# Fitting a helical minibinder to XisI

The binding site on XisI, a protein from Cyanophyceae, posed a problem of mixed chemistry. An acidic loop with exposed backbone lay beside hydrophobic side chains and a short, partly polar helix. A binder had to cover the nonpolar surface while replacing the hydrogen bonds that polar groups lose when water is displaced.

Target sequence: MDTMMFYQNTVEKILKDYAEIPYSYGDIRQYVIVDAERTHFLLFNEGWNGKKRVHGVVTHVEIRDSKLWIHFDGTEDGITDELVTAGISKENIVLAFHPPQVRQHTGYAIA

Starting minibinder, 64 residues: GPDYDLAGATADELYEVARKEKDPDIAENIEYIGEVLETYYGEKYPDTNKTILENLQKLVEAEQ

Co-folded model of the target and the binder:
């Protein structure tokens, strides 16, 4: 399997598995949005908790320069352990929600 | 040995260390990590946060 296709399939599966977990409160849907080039993967939630509008990105992963850039991760436990378990090395995962000065200390890729 | 252990440090403790740090690049790193601990990601990825503080400790000690 091509590395790009492996990353695309792995990220999409992980996010879709999260999207299938029902919220226990409110009337909220989760769904995955993928751009046309399949380089950006977004897990969104959308709905209502009573009168309050729920709408936002839960997780945003970009495939760039043969690495997974995690721009935001609102999942309960984070997705990096699942990515590593699926066979993606830490050297190919960027915690992009940190500035580069912090990334050098994480054990993940800086860029 | 070192006068402080950064494992489990709070943001305020890190800012105090940064004020005393002579190397401006190291001080900036300490401040950025303090800011991370005050964000949503201060509780997220606890094993990674531990690694960050361990590596920061090594950086500070290597300055000596």
């Amino acid at each position: 399997m091509d590395t790009m296709m492996f990353y695309q399939n792995t990220v999409e599966k992980i996010l879709k598995d999260y999207a299938e977990i029902p919220y226990s409160y409110g009337d909220i849907r989760q769904y995955v949005i993928v751009d046309a080039e399949r380089t950006h993967f977004l897990l969104f939630n959308e709905g209502w908790n009573g009168k309050k509008r729920v709408h936002g990105v839960v997780t945003h992963v970009e495939i760039r320069d043969s690495k997974l850039w995690i721009h935001f991760d609102g999942t309960e436990d984070g997705i990096t352990d699942e990515l590593v378990t699926a066979g993606i090395s830490k050297e190919n995962i960027v915690l992009a929600f940190h500035p580069p000065q912090v990334r050098q200390h994480t054990g993940y890729a800086i860029a | 040995g070192p006068d402080y252990d950064l494992a489990g440090a709070t943001a305020d403790e890190l800012y105090e260390v940064a004020r005393k740090e002579k190397d401006p690049d190291i001080a900036e790193n300490i401040e950025y990590i303090g800011e991370v601990l005050e964000t949503y990601y201060g509780e997220k990825y606890p094993d990674t946060n531990k690694t960050i503080l361990e590596n920061l400790q090594k950086l500070v000690e290597a300055e000596q």

All structures and binding outcomes here were predicted by computer, not measured.

The binder met XisI with its second and third helices. A script chose the substitutions, and each mutant was compared with the best design so far, called the template.

## The face against the target's short helix

The first mutant carried I52T in the binder's third helix, where Ile52 had rested against target His105 and Thr106. The predicted effect on binding was detrimental, and the starting design remained the template. The mutant could not be placed reliably on the target. Threonine is branched like isoleucine but smaller and more polar, so it probably covered this surface less well.

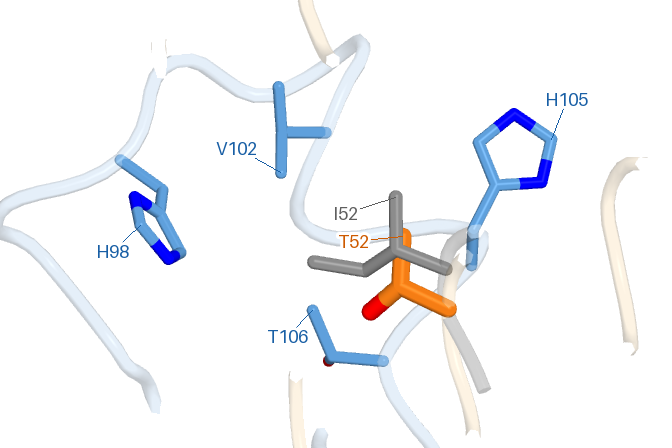
I52T, with the old side chain in gray, the new one in orange, and target His98, Val102, His105 and Thr106 in blue. Here and below, any dashes link polar atoms that lie close in one sampled model; only those that persist from model to model count as bonds in the text.

The next mutant combined I33M, E35R and T48V. Binder Ile33 had touched target Val102 and His105, Glu35 had no stable partner, and Thr48 had lain against target Thr106. In predicted binding, the combination was superior, and it became the template. Val48 kept target Thr106 and added Leu95, Met33 only grazed Val102, and Arg35 stayed free. Binder Tyr32 traded target Gln101 for Val102 and His98, hydrogen bonding to the latter, while binder Val36 lost Val102. Replacing a hydroxyl with a methyl beside a leucine plausibly helped, but no substitution could be credited alone.

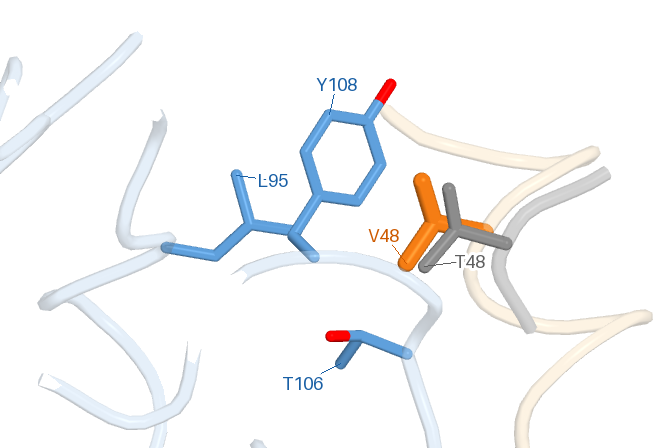
T48V beside target Leu95, Thr106 and Tyr108.

Y32H replaced the second-helix tyrosine that now hydrogen bonded to target His98 and lay against His98, Pro99 and Val102. It was predicted to render the binder far less potent than the template. No dependable bound arrangement emerged. The smaller, more polar imidazole probably could not match the packing of the tyrosine ring.

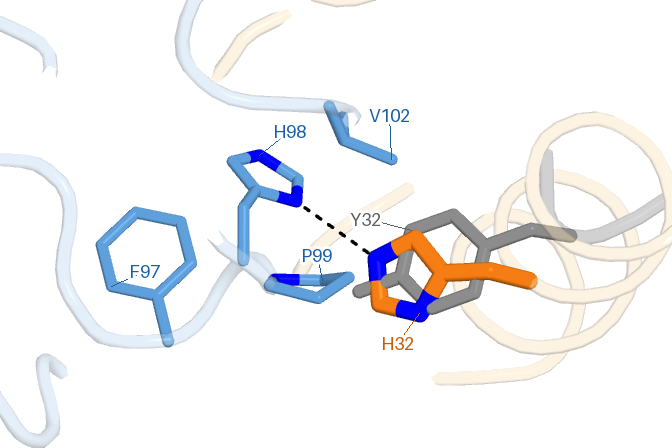
Y32H among target Phe97, His98, Pro99 and Val102.

## Around the acidic loop

E43R and P46A changed third-helix residues that had no lasting contact with XisI. The result was likely a better binder, according to the prediction, and both substitutions were carried forward. Neither new residue engaged the target, so contacts did not explain the gain. Alanine may have steadied the helix, or arginine may have suited the negative charge of target Glu76 and Asp77.

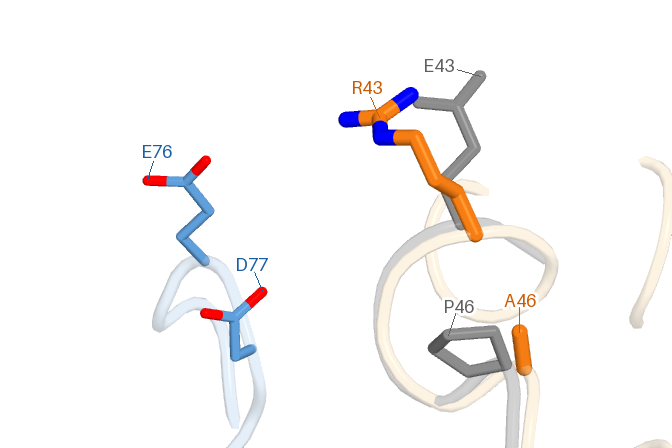
E43R and P46A with target Glu76 and Asp77.

Y40S removed a ring early in the third helix that, in this template, leaned on target Phe72. Given this substitution, the binder was expected to bind better, and the mutant became the template. Ser40 had no persistent partner, and binder Lys44 lost a hydrogen bond to the backbone of target Gly74. These losses did not account for the improvement, although removing a bulky ring might have let its neighbors settle more comfortably.

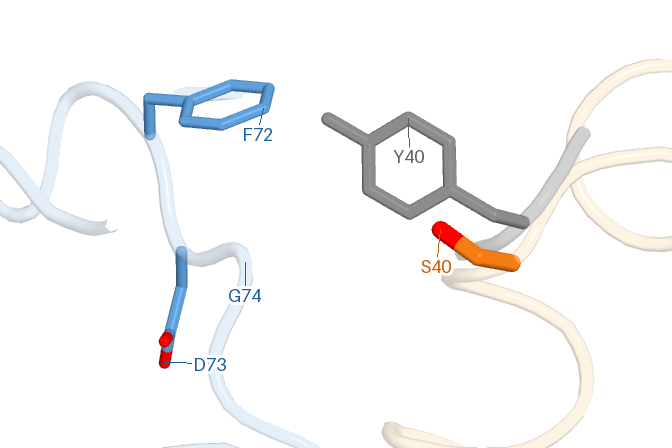
Y40S near target Phe72, Asp73 and Gly74.

K44L, Y45K and V48A came together in the third helix. Binder Lys44 had hydrogen bonded to the backbone of target Asp73 and Thr75 and touched Asp77. Binder Tyr45 had hydrogen bonded to target Asp73 and nestled against it, Gly78, Thr80 and Phe97, while binder Val48 covered target Leu95 and Thr106. The computed effect on binding was strongly detrimental, and no credible complex was found. Lost hydrogen bonds and reduced nonpolar packing could both have contributed.

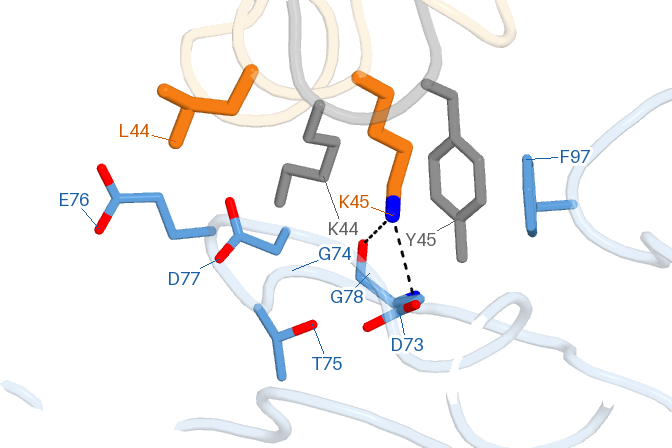
Y45K and K44L with the target stretch from Asp73 to Gly78 and Phe97.

Another mutant joined K44N and Y45E, at the same loop-binding positions, with I52T, whose isoleucine now touched target Val102, His105 and Thr106. In modelled binding, it was far inferior to the template. Its position on the target was uncertain. Asparagine may have been too short to reach the loop, and glutamate would have brought negative charge toward target Asp73. I52T had already been unfavorable alone, so the shares could not be separated.

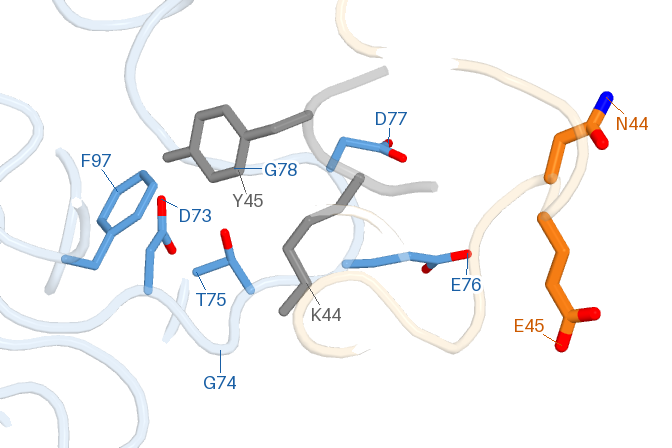
K44N and Y45E laid onto the template's pose, with target Asp73 through Gly78 and Phe97.

## The binder's periphery and the rim of the site

G8K and A11S altered a loop residue and a first-helix residue of the binder, neither in steady contact with XisI. The pair was predicted to make the binder much less potent. No reliable pose resulted, and the template's contacts offered no explanation. Glycine allows backbone angles that other residues resist, and serine favors helices less than alanine, so the binder's own fold may have suffered.

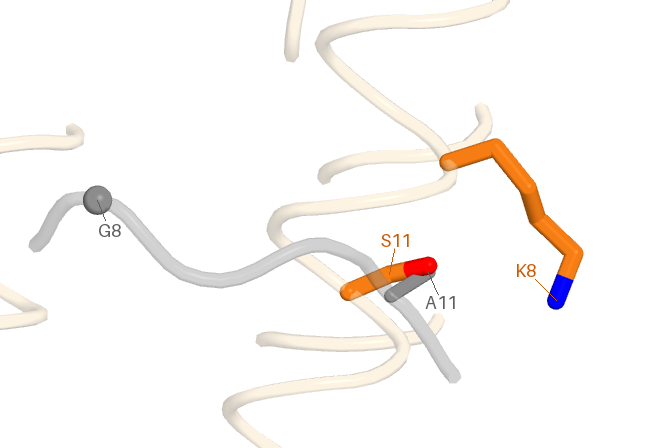
G8K and A11S laid onto the template's pose, with no target residue close enough to draw.

E31R reversed the charge of a second-helix glutamate that had no regular partner on the target. The mutant was likely on par with the template in predicted binding and was not kept. Arg31 also stayed clear of XisI, which suggested that charge mattered little there.

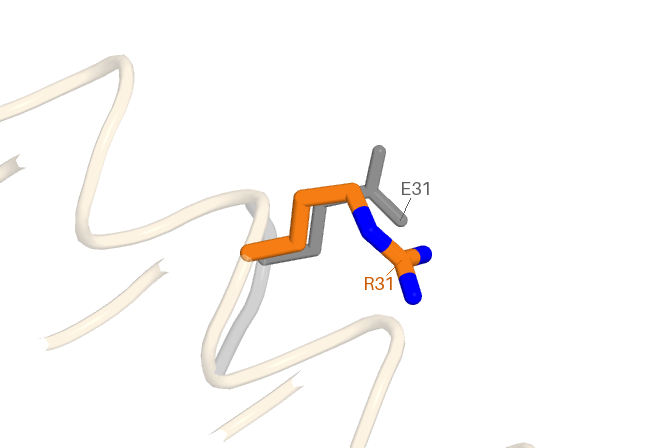
E31R, with no target residue near enough to be shown.

E31R was then paired with K44R, which replaced the lysine that bonded to the backbone of target Asp73 and Thr75 and touched Asp77. Given both substitutions, the binder was expected to bind about as well as before, and the template stood. Arg31 remained free. Arg44 preserved the backbone hydrogen bonds and spread over target Asp73, Gly74, Thr75, Asp77 and Gly78. Either long, positive donor apparently suited the acidic loop, and the broader contact brought no evident benefit.

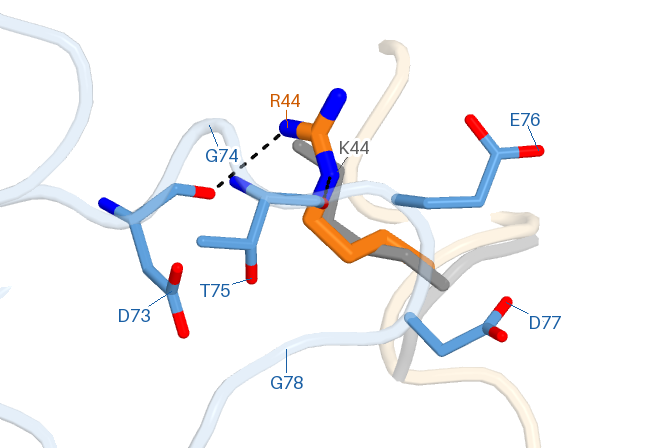
K44R along the target stretch from Asp73 to Gly78.

G8K, E31R and T39S changed two binder loop positions and one in the second helix, all without stable target contacts. Their predicted effect on binding was severely detrimental. The complex could not be modelled with confidence, and contacts gave no reason. Since E31R alone had been neutral, suspicion fell on the loops, especially on G8K, which had now appeared in two poor mutants, though never by itself.

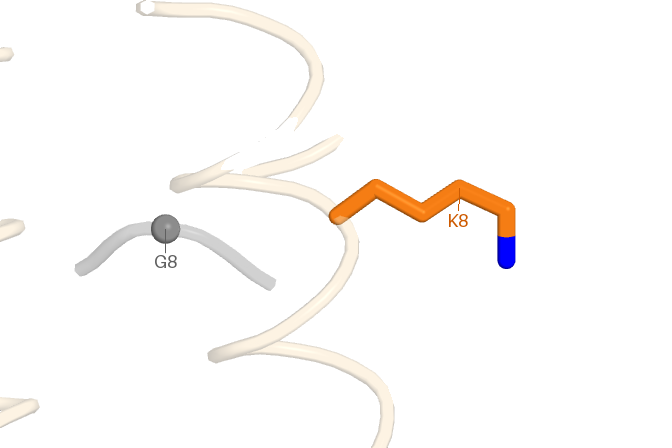
G8K laid onto the template's pose, with no target residue within drawing range.

## The surface around target Asp73 and Phe97

Y41V, K44L and N55Q spanned the third helix. Binder Tyr41 had hydrogen bonded to the backbone of target Asp73 and lain against Asp73 and Phe97. Binder Lys44 had held the acidic loop, and Asn55 had touched target His105 and bonded to its backbone. In predicted binding, the mutant was greatly inferior to the template. It found no well-defined placement. Valine and leucine side chains cannot form hydrogen bonds, and glutamine's extra length may have misplaced its amide, so the hold on the target's backbone was probably weakened.

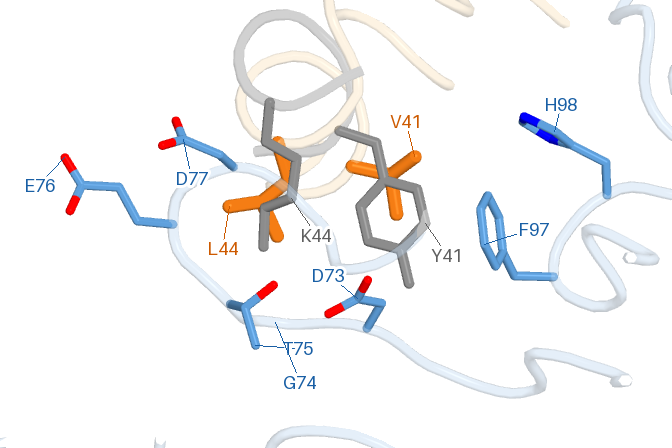
K44L and Y41V with target Asp73 through Asp77, Phe97 and His98.

E38L, S40H and Y41R replaced two binder residues without steady contacts, along with the tyrosine that bridged target Asp73 and Phe97. The set was predicted to leave the binder less potent than the template. Leu38 and His40 found no partners, and Arg41 kept Phe97 but lost Asp73. Binder Lys44 shifted a backbone hydrogen bond from target Asp73 to Gly74 and left Asp77. Binder Val36 lost target His98, while binder Asn29 gained target Gln101. A positive charge at position 41 seemed a poor replacement for a well-placed ring and hydroxyl, although Y41R was not tested alone.

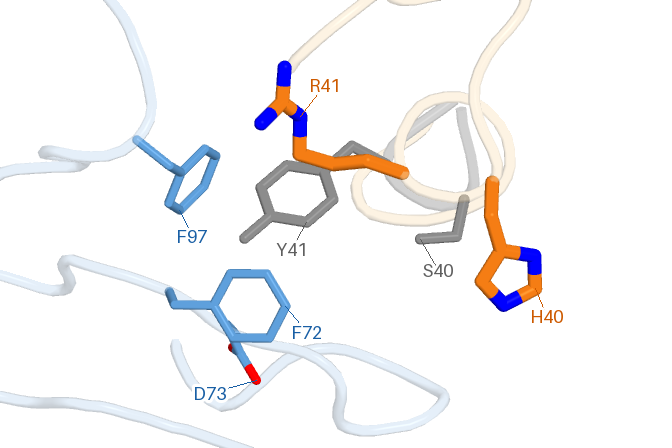
Y41R and S40H beside target Phe72, Asp73 and Phe97.

N29W, Y45I and V48R came next. Binder Asn29 had only brushed target Gln101, Val102 and His105, whereas Tyr45 had linked target Asp73 with Phe97, and Val48 had sat on target Leu95 and Thr106. The prediction was of a much poorer binder, with no trustworthy pose. Isoleucine lacked the tyrosine's ring and hydroxyl, and arginine probably forced a long, charged group into a small nonpolar space. The tryptophan's part remained unknown.

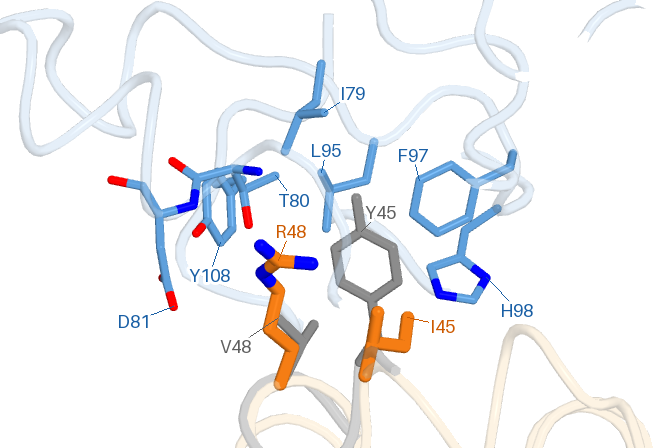
V48R and Y45I laid onto the template's pose, near target Thr80, Leu95, Phe97 and Tyr108.

Y45F removed only the hydroxyl of binder Tyr45, the residue that hydrogen bonded to target Asp73 and contacted Asp73, Gly78, Thr80 and Phe97. With this substitution, the binder was expected to bind worse. Phe45 retained only Phe97. This clean comparison suggested that the hydroxyl both supplied a hydrogen bond and held the ring against the rest of the patch.

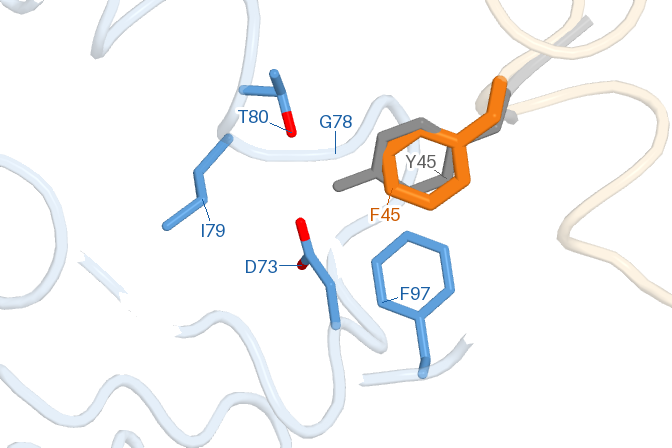
Y45F among target Asp73, Gly78, Ile79, Thr80 and Phe97.

## From target Leu95 to Thr106

N29D and I52Y changed binder residues facing the target's short helix. Asn29 had skimmed target Gln101, Val102 and His105, and Ile52 had fitted against target Val102, His105 and Thr106. The modelled effect on binding was highly detrimental. No convincing bound structure emerged. Tyrosine may have been too large for the isoleucine's place, but this mutant alone could not separate that from the added charge.

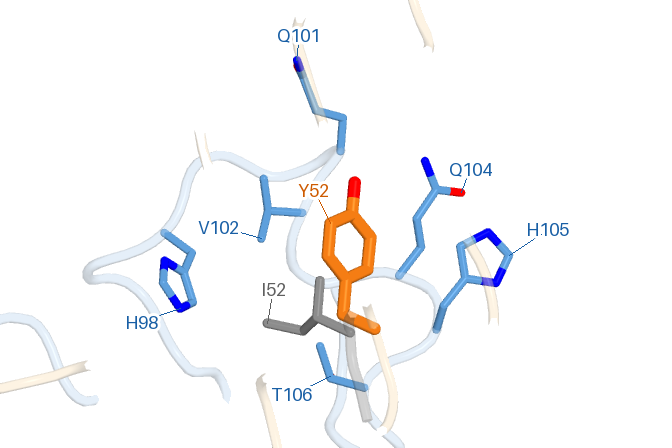
I52Y with target His98, Gln101, Val102, Gln104, His105 and Thr106.

N29F and Y32H replaced the lightly engaged asparagine and the tyrosine that lay on target His98, Pro99 and Val102. In computed binding, the pair was inferior to the template. Phe29 settled on target Gln101 and Val102. His32 kept the hydrogen bond to target His98 and the contacts with Pro99 and Val102, but no longer packed against His98. Binder Ile52 gained target His98, and binder Leu56 lost target His105. The hydrogen bond was apparently not enough without the larger ring, though Phe29 may have softened the loss seen with Y32H alone in an earlier template.

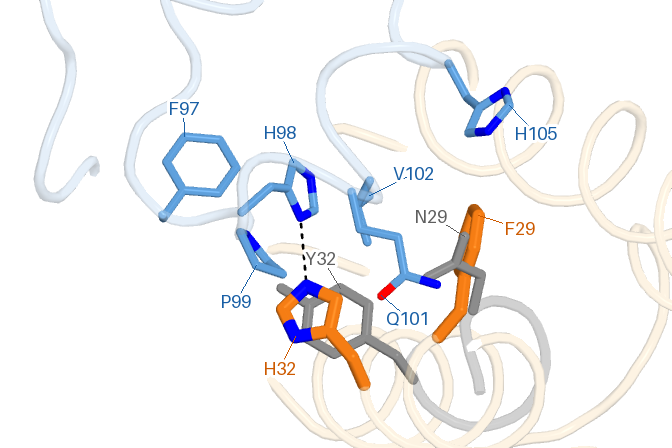
Y32H and N29F with target His98, Pro99, Gln101, Val102 and His105.

N29D was then made alone, at the asparagine that only grazed the target's helix. It was predicted to leave the binder about equally potent and was not adopted. Asp29 touched target Gln101 and hydrogen bonded to it, but an exposed bond competes with water and probably added little. This result pointed to I52Y as the main liability in the earlier pair.

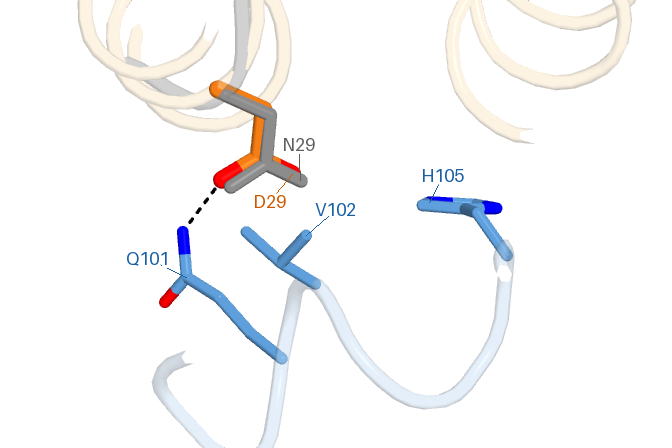
N29D beside target Gln101, Val102 and His105.

V48F enlarged the third-helix valine that rested on target Leu95 and Thr106. The mutant was predicted to be a far poorer binder than the template. It could not be positioned with any certainty. Since phenylalanine is also hydrophobic, the likely difficulty was size, with too little room for a ring.

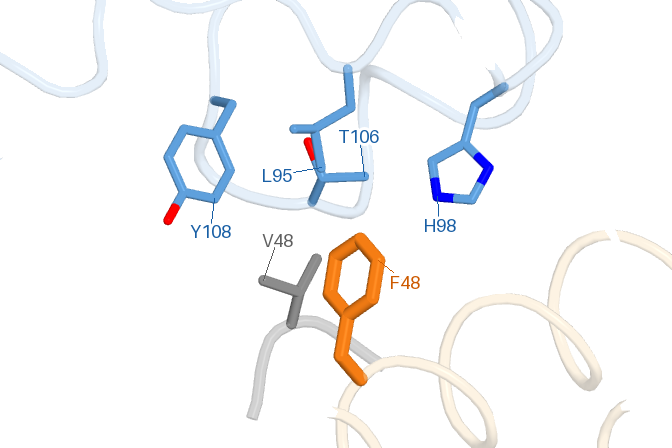
V48F among target Leu95, His98, Thr106 and Tyr108.

## The interface as a whole

The best design carried I33M, E35R, Y40S, E43R, P46A and T48V. It was predicted to bind far better than the starting design, with a confidently modelled interface.

Final sequence: GPDYDLAGATADELYEVARKEKDPDIAENIEYMGRVLETSYGRKYADVNKTILENLQKLVEAEQ

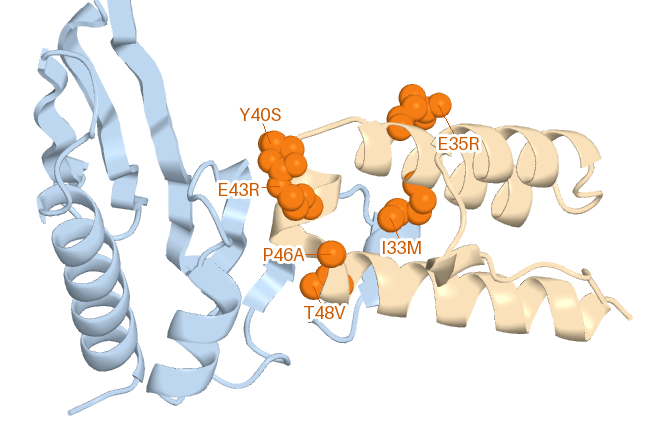
The final complex, with the target in pale blue, the binder in pale orange, and side chains that differ from the start as orange spheres.

The predictions favored a binder that met target Asp73 and Phe97 with tyrosines at positions 41 and 45, each providing a ring for packing and a hydrogen bond. The evidence for the hydroxyl was clearest at 45. Beside them, a long, positive donor at binder position 44, lysine or arginine, suited the backbone of the acidic loop.

Across the rest of the site, they favored tyrosine at binder position 32 against target His98, Pro99 and Val102, a compact valine at 48 against target Leu95 and Thr106, and isoleucine at 52 against the short helix. Binder Val36 on target His98, and binder Asn55 and Leu56 on target His105, completed the interface, although none was varied alone. Serine was preferred to tyrosine at binder position 40, and Arg43 with Ala46 was favored as a pair, while positions 29 and 31 tolerated a change of charge.

The predictions argued against replacing binder Tyr32, Tyr41 or Tyr45, putting bulky rings at 48 or 52, and making 52 small and polar. With less certainty, because the substitutions came in groups, they also discouraged removing the long donor at 44 or disturbing binder Gly8, even though that glycine lay away from the target.